# Fitting a helical minibinder to an Enterovibrio nickel transport protein

An exposed β-sheet poses a mixed chemical problem when aromatic side chains lie beside polar and charged ones. A binder has to cover the rings while leaving their neighbours either a partner or access to water. Here the site belongs to a nickel transport protein from Enterovibrio, possibly a single domain of it, and the binder is a helical miniprotein of 82 residues.

Target sequence: MKKTLTAVLVMLASSSAFAQAPTTELSVTTVRGGAFVQVTQDGEPISGYDVSTSINALGSKSTDENGFVYFSLSPQQTQRIDFFVIDEDGHKIKKTRTIERS

Starting binder sequence: SASLEAYYAALNSAQVLEALRHIGTHEEAFLGFIAALRAIKEDPSLKEKIIAILEKKLPSVDDDMRSFIEFIIEYIRKYQPQ

Backbone model:
Amino acid sequence: MKKTLTAVLVMLASSSAFAQAPTTELSVTTVRGGAFVQVTQDGEPISGYDVSTSINALGSKSTDENGFVYFSLSPQQTQRIDFFVIDEDGHKIKKTRTIERS
Amino acid sequence: SASLEAYYAALNSAQVLEALRHIGTHEEAFLGFIAALRAIKEDPSLKEKIIAILEKKLPSVDDDMRSFIEFIIEYIRKYQPQ
């Protein structure tokens, strides 16, 4: 009786109702000639996450052990560039920054 | 570049401090920053030394690099390794 109740409580506590999908966030900091991007989930840096931009030629880059990637950006004209990831649920998380001509 | 990435990834803590004194490009600054975070995680007492090295560079760099290094310093001040 007690072992069965304990197993049920453990299963209920481990249910997906308690395991909400993590909140994935991007933090983008621009500098002349580039941008830092950090990816976090529930405030924790996440490594191995592919970050993409609206500039297809740059491809995607995977975050390092501190959740960072760096993009070298030297546009001929000031322009808006999107930075984005696809989370585990398939949702696109996007941040847009104006990147000044360098 | 892949070779510069490999170089910074292989540095020990003492070598990280020395590498930070010689950063000159944005790629070097970024790779040095990541190496610095690793060094602080391994030895938290290095935080103040690393900040001091970076602060000493601020007067000698151009405005763009100064903004870059100021970002790094502020991040490191708040960094709490797990």

The target's strands present F36, F68 and Y70, and its loops carry R32, E65 and N66. The binder meets them with helices 3 and 5. Both chains start with a D64 and an F68, but mutations always refer to the binder.

All structures and changes in binding are computed predictions, and none is confirmed by measurement. Each design is made from the working design, the best so far, and compared with it.

## F68Q

How does F68Q affect the thermodynamic favourability of binding? It is predicted to stay about the same.

Binder F68, on helix 5, rests against target V31 and F36, and glutamine reaches the same residues. An aromatic ring therefore seems dispensable here. The starting sequence remains the working design.

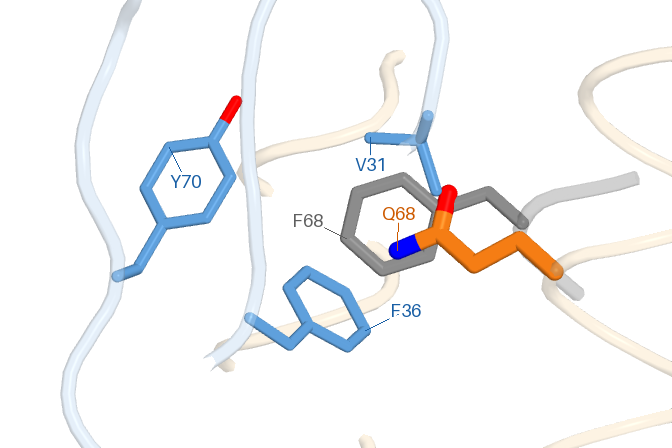
F68Q beside target V31, F36 and Y70, with the old side chain in gray, the new one in orange and target residues in blue. Here and below, any dashes link polar atoms that lie close in one sampled model; a bond that most other predictions lack is treated as absent in the text.

## L37F and D64T

Which way does binding move with L37F and D64T? Predicted binding moves downward, and neither mutation is kept.

Binder L37 on helix 3 touches target N66, while binder D64 on helix 5 forms a salt bridge with target R32. The variant cannot be placed reliably on the target. The bulkier ring, the lost negative charge or both could be responsible.

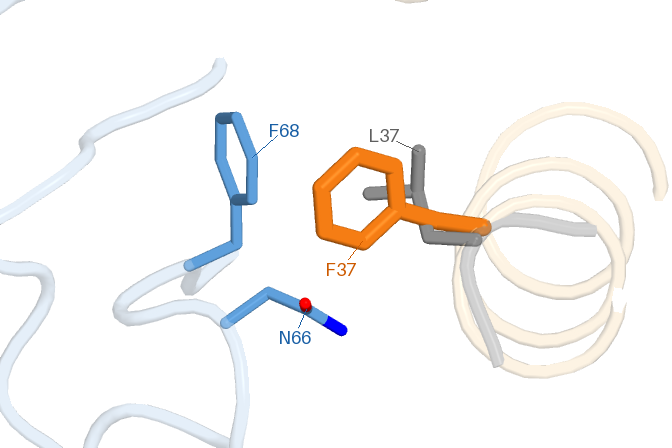
L37F near target N66 and F68, with the variant laid onto the earlier design's pose.

## F30H

Does F30H favour binding or disfavour it? It is predicted to disfavour it, so phenylalanine stays.

Binder F30, on helix 3, nestles among target F36, F68, V69 and Y70. With histidine, no dependable binding arrangement emerges. A smaller, more polar ring is probably a poor match for this hydrophobic patch.

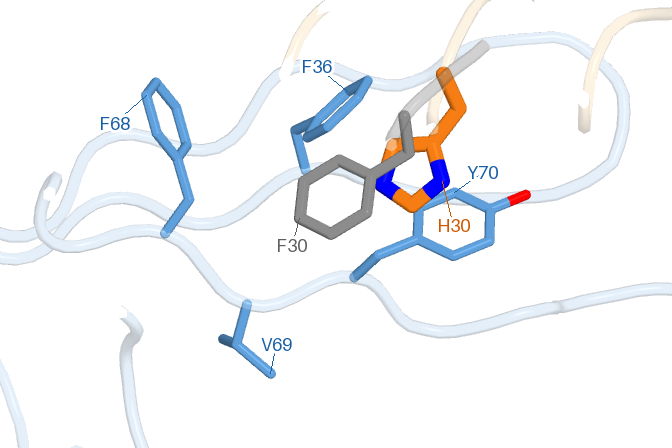
F30H with target F36, F68, V69 and Y70.

## H26Y

How should the H26Y design rank against the working design? The two are about level in predicted binding, and histidine is retained.

Binder H26, on helix 3, makes a hydrogen bond to the backbone of target R32. The tyrosine variant's placement is uncertain, so its contacts cannot explain the tie.

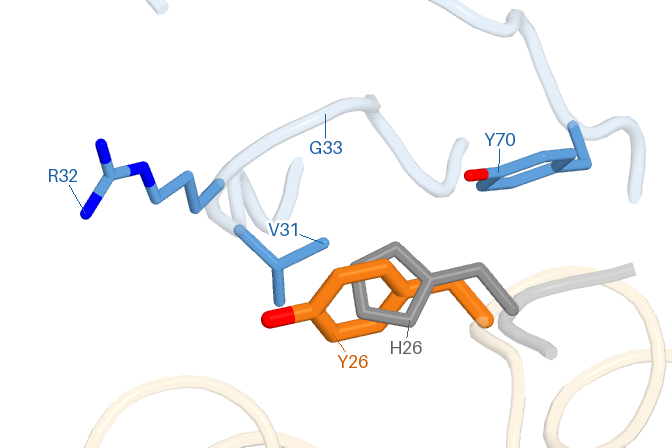
H26Y with target V31, R32, G33 and Y70.

## S3E and F68Q

What happens to the favourability of binding with S3E and F68Q together? It is predicted to rise greatly, and both mutations enter the working design.

Binder position 3, on helix 1, has no lasting target contact as either serine or glutamate. Binder Q68 lies against target F36 and Y70, whereas the phenylalanine met V31 and F36. Target R32 also gains partners: binder D63 packs against it and forms a salt bridge, and binder S67 hydrogen-bonds to its backbone.

Since F68Q alone makes little difference, S3E appears to matter, at least alongside Q68. The contacts do not reveal how it acts from outside the interface.

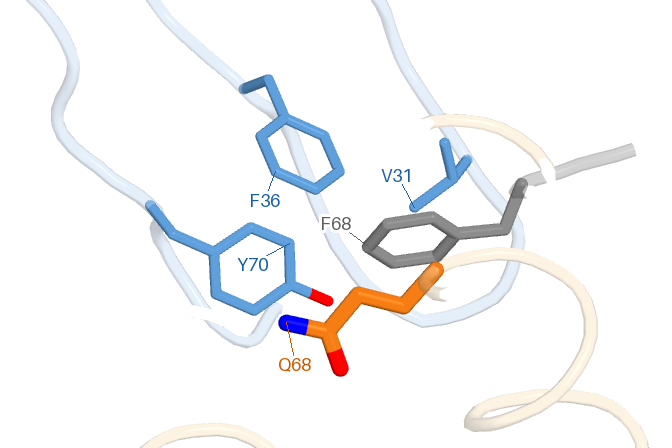
F68Q with target V31, F36 and Y70.

## Q68R

In which direction does Q68R take binding? Steeply downward, according to the prediction, so glutamine is kept.

Binder Q68 sits against target F36 and Y70, but the arginine variant finds no convincing fit. As both phenylalanine and glutamine are accommodated here, the trouble may be arginine's length or its positive charge near target R32.

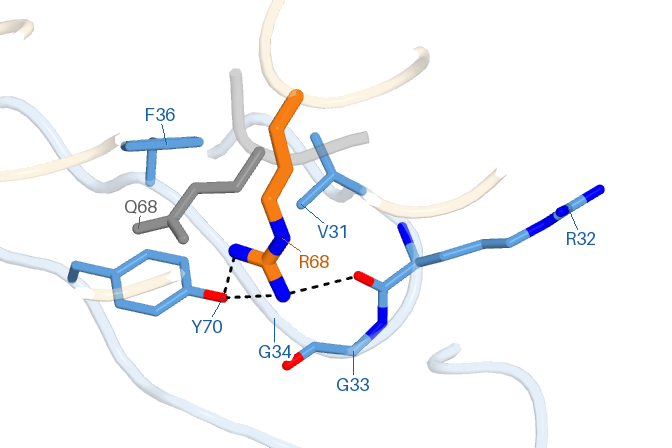
Q68R with target V31, R32, G33, G34, F36 and Y70.

## I69L

Is binding favoured or disfavoured by I69L? It is strongly disfavoured in the prediction, and the mutation is dropped.

Neither side chain at this helix 5 position holds a contact with the target. Yet binder D63 loses its packing and salt bridge with target R32, and binder F71 loses touch with target F68. Moving the side chain's branch point may alter how helix 5 sits within the binder.

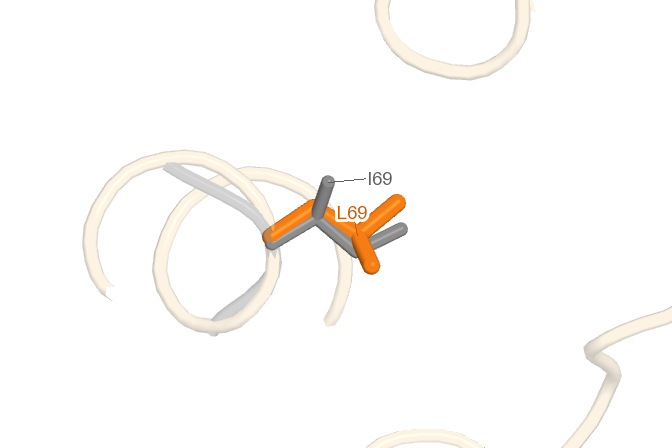
I69L, with the old binder laid onto the new pose.

## F30K and Q68S

Where does a design with F30K and Q68S rank? Its predicted binding falls far below that of the working design, which stands.

Binder F30 covers target F36, F68, V69 and Y70, and binder Q68 adds to the cover on F36 and Y70. The double mutant has no trustworthy pose. Lysine would bring a charge onto a nonpolar surface and serine would shorten the reach of position 68, but their effects cannot be separated.

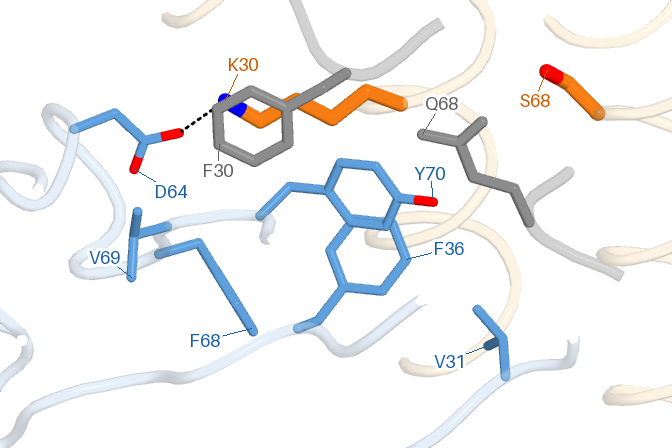
F30K and Q68S with target V31, F36, D64, F68, V69 and Y70.

## F30L

How does the favourability of binding respond to F30L? It is computed to drop sharply, so F30 remains.

Leucine touches target V31 and F36, giving up phenylalanine's contacts with target F68, V69 and Y70. The binder shifts, its I34 leaving target D64 and its D63 leaving target R32. Taken with F30H, this suggests that the position needs a large, flat, nonpolar ring, and that hydrophobicity alone is insufficient.

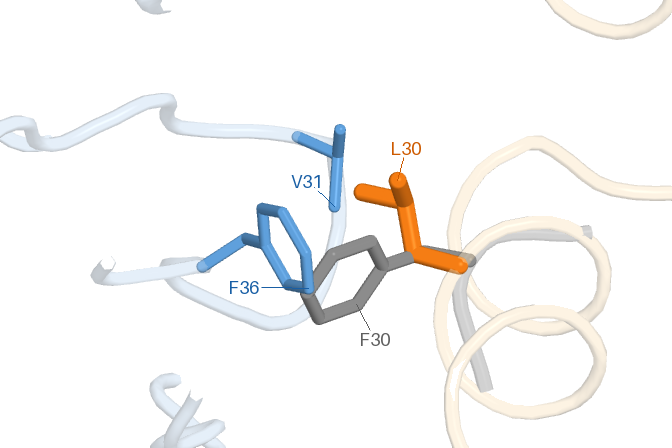
F30L with target V31 and F36, the old binder laid onto the new pose.

## R38V

Which way does R38V move binding? Far downward in the prediction, and arginine is retained.

Binder R38, on helix 3, only grazes target E65, and the valine variant's position on the target is unresolved. So light a contact hardly explains the loss. Arginine may supply longer-range attraction to the acidic loop, and β-branched valine is also less suited to a helix.

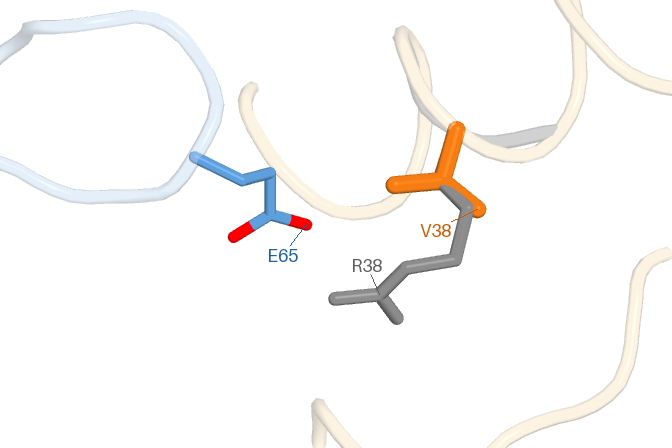
R38V near target E65, with the variant laid onto the earlier design's pose.

## S13P

Does S13P work for binding or against it? It is predicted to work for it, and joins the working design.

Binder position 13, in helix 2, makes no persistent target contact before or after. Binder D63 even loses its salt bridge to target R32, so the contacts leave the gain unexplained. Proline restricts the backbone and might settle the local fold.

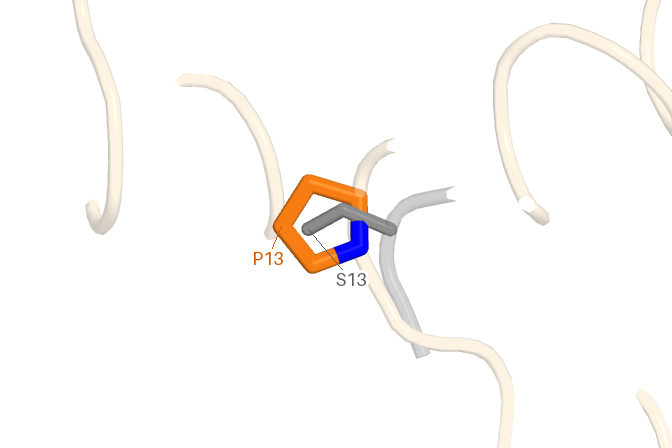
Close-up of S13P in the binder.

## I34S

How does the I34S design rank against the working design? It ranks higher in predicted binding and takes its place.

Binder I34, on helix 3, leans on target D64, E65 and F68. Serine trades that packing for a hydrogen bond to target D64, and binder R38 now settles against target E65. A small hydroxyl group plausibly suits this acidic edge better than a bulky hydrocarbon does.

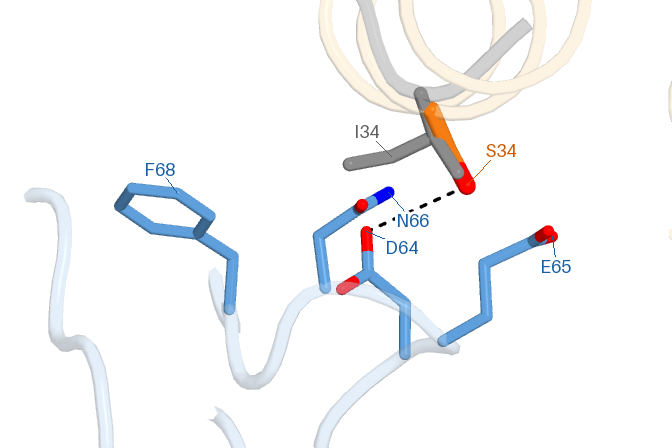
I34S with target D64, E65, N66 and F68.

## D63E

How is the favourability of binding affected by D63E? It is essentially unchanged in the prediction, so aspartate stays.

Binder D63, on helix 5, touches target R32. The longer glutamate keeps that contact and adds a salt bridge. The attraction may be offset by the cost of shedding water and ordering a more flexible side chain.

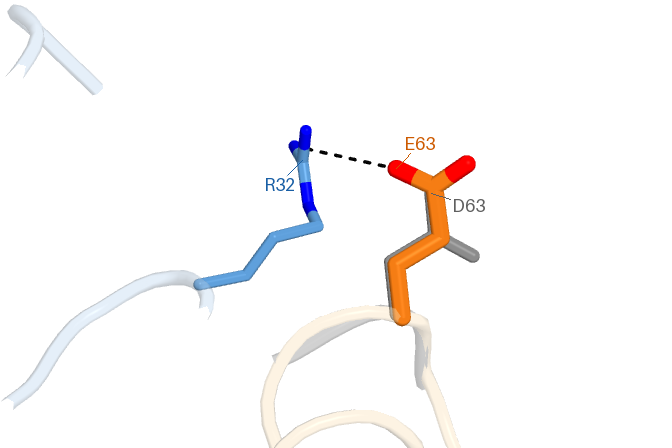
D63E beside target R32.

## S67H

In which direction does binding go with S67H? It is expected to go down, and serine is kept.

Binder S67, on helix 5, both contacts target R32 and hydrogen-bonds to its backbone. Histidine keeps the contact without the bond, and binder F71 parts from target V31. The small hydroxyl probably fits against this loop in a way the ring cannot.

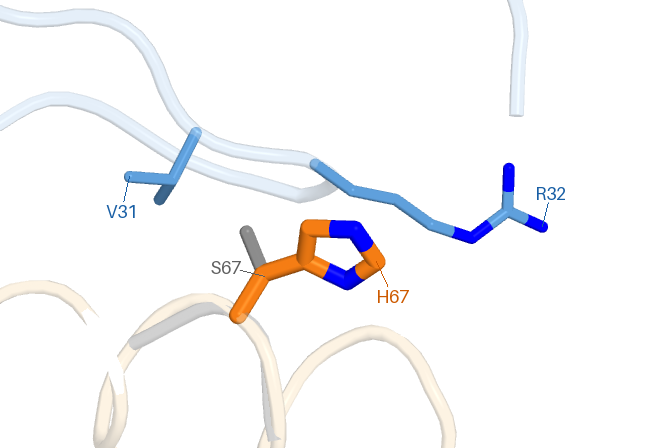
S67H with target V31 and R32.

## A14E

Does A14E favour binding or disfavour it? Neither, the prediction suggests, and the working design is unchanged.

Binder position 14, on helix 2, does not steadily engage the target as alanine or as glutamate. The added charge presumably remains in water.

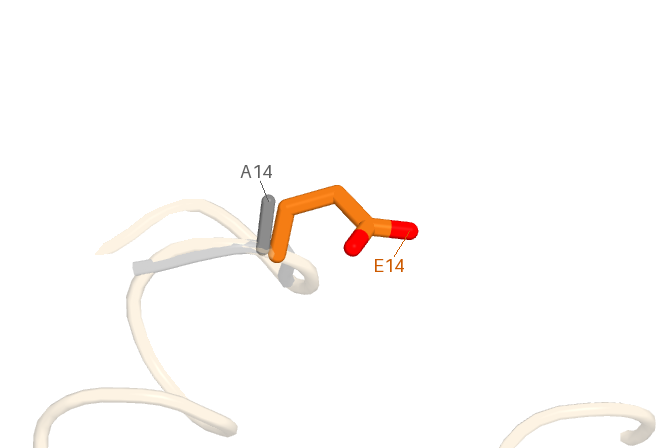
Close-up of A14E in the binder.

## F71L

Where should the F71L design be placed relative to the working design? Below it in predicted binding, so phenylalanine stays.

Binder F71, on helix 5, spans target T29, V31, F36 and F68, and leucine reaches all but F68. Binder Y75 also switches its hydrogen bond from target Q38 to T29 and comes against target F36. These new contacts apparently fail to make up for the ring's broader coverage.

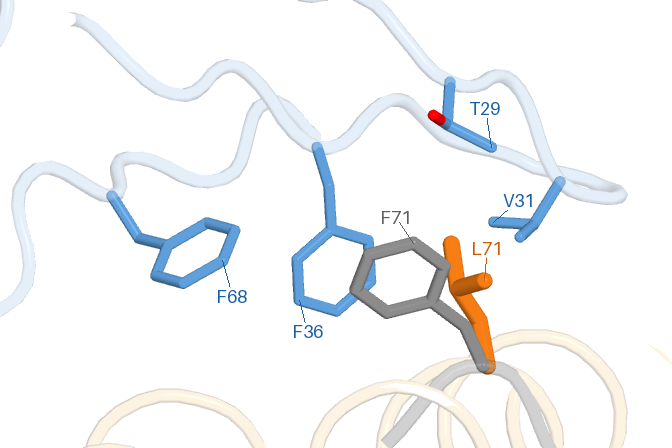
F71L with target T29, V31, F36 and F68.

## The design with S3E, S13P, I34S and F68Q

The best design of the series carries these four mutations, and its predicted binding ranks far above the start's. Its interface is modelled with confidence and includes a salt bridge between binder R38 and target E65.

Final binder sequence: SAELEAYYAALNPAQVLEALRHIGTHEEAFLGFSAALRAIKEDPSLKEKIIAILEKKLPSVDDDMRSQIEFIIEYIRKYQPQ

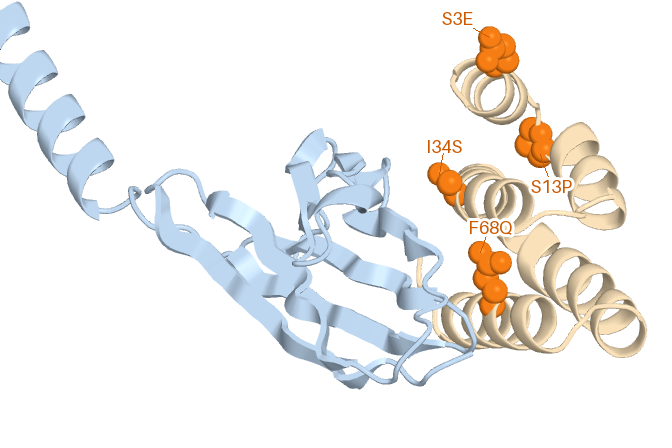
The whole final complex, with the target in pale blue, the binder in pale orange and side chains that differ from the start as orange spheres.

## What this target wants from a binder

The predictions favour phenylalanine at binder positions 30 and 71 to cover the target's aromatic patch. Binder F33, Q68, I72 and Y75 add packing around them, with Q68 favoured in the company of E3.

At the edges, they favour polar partners. Binder D63 and D64 offer acidic side chains to target R32, while the small S67 bonds to its backbone. On the acidic side, binder S34 bonds to target D64 and binder R38 pairs with target E65, with binder L37 against target N66.

The predictions argue against smaller or polar residues at binder position 30, leucine at 71, arginine at 68, histidine at 67, valine at 38, and L37F combined with D64T. Positions outside the interface also deserve care: proline is favoured at binder position 13, while even the conservative I69L carries a large predicted cost.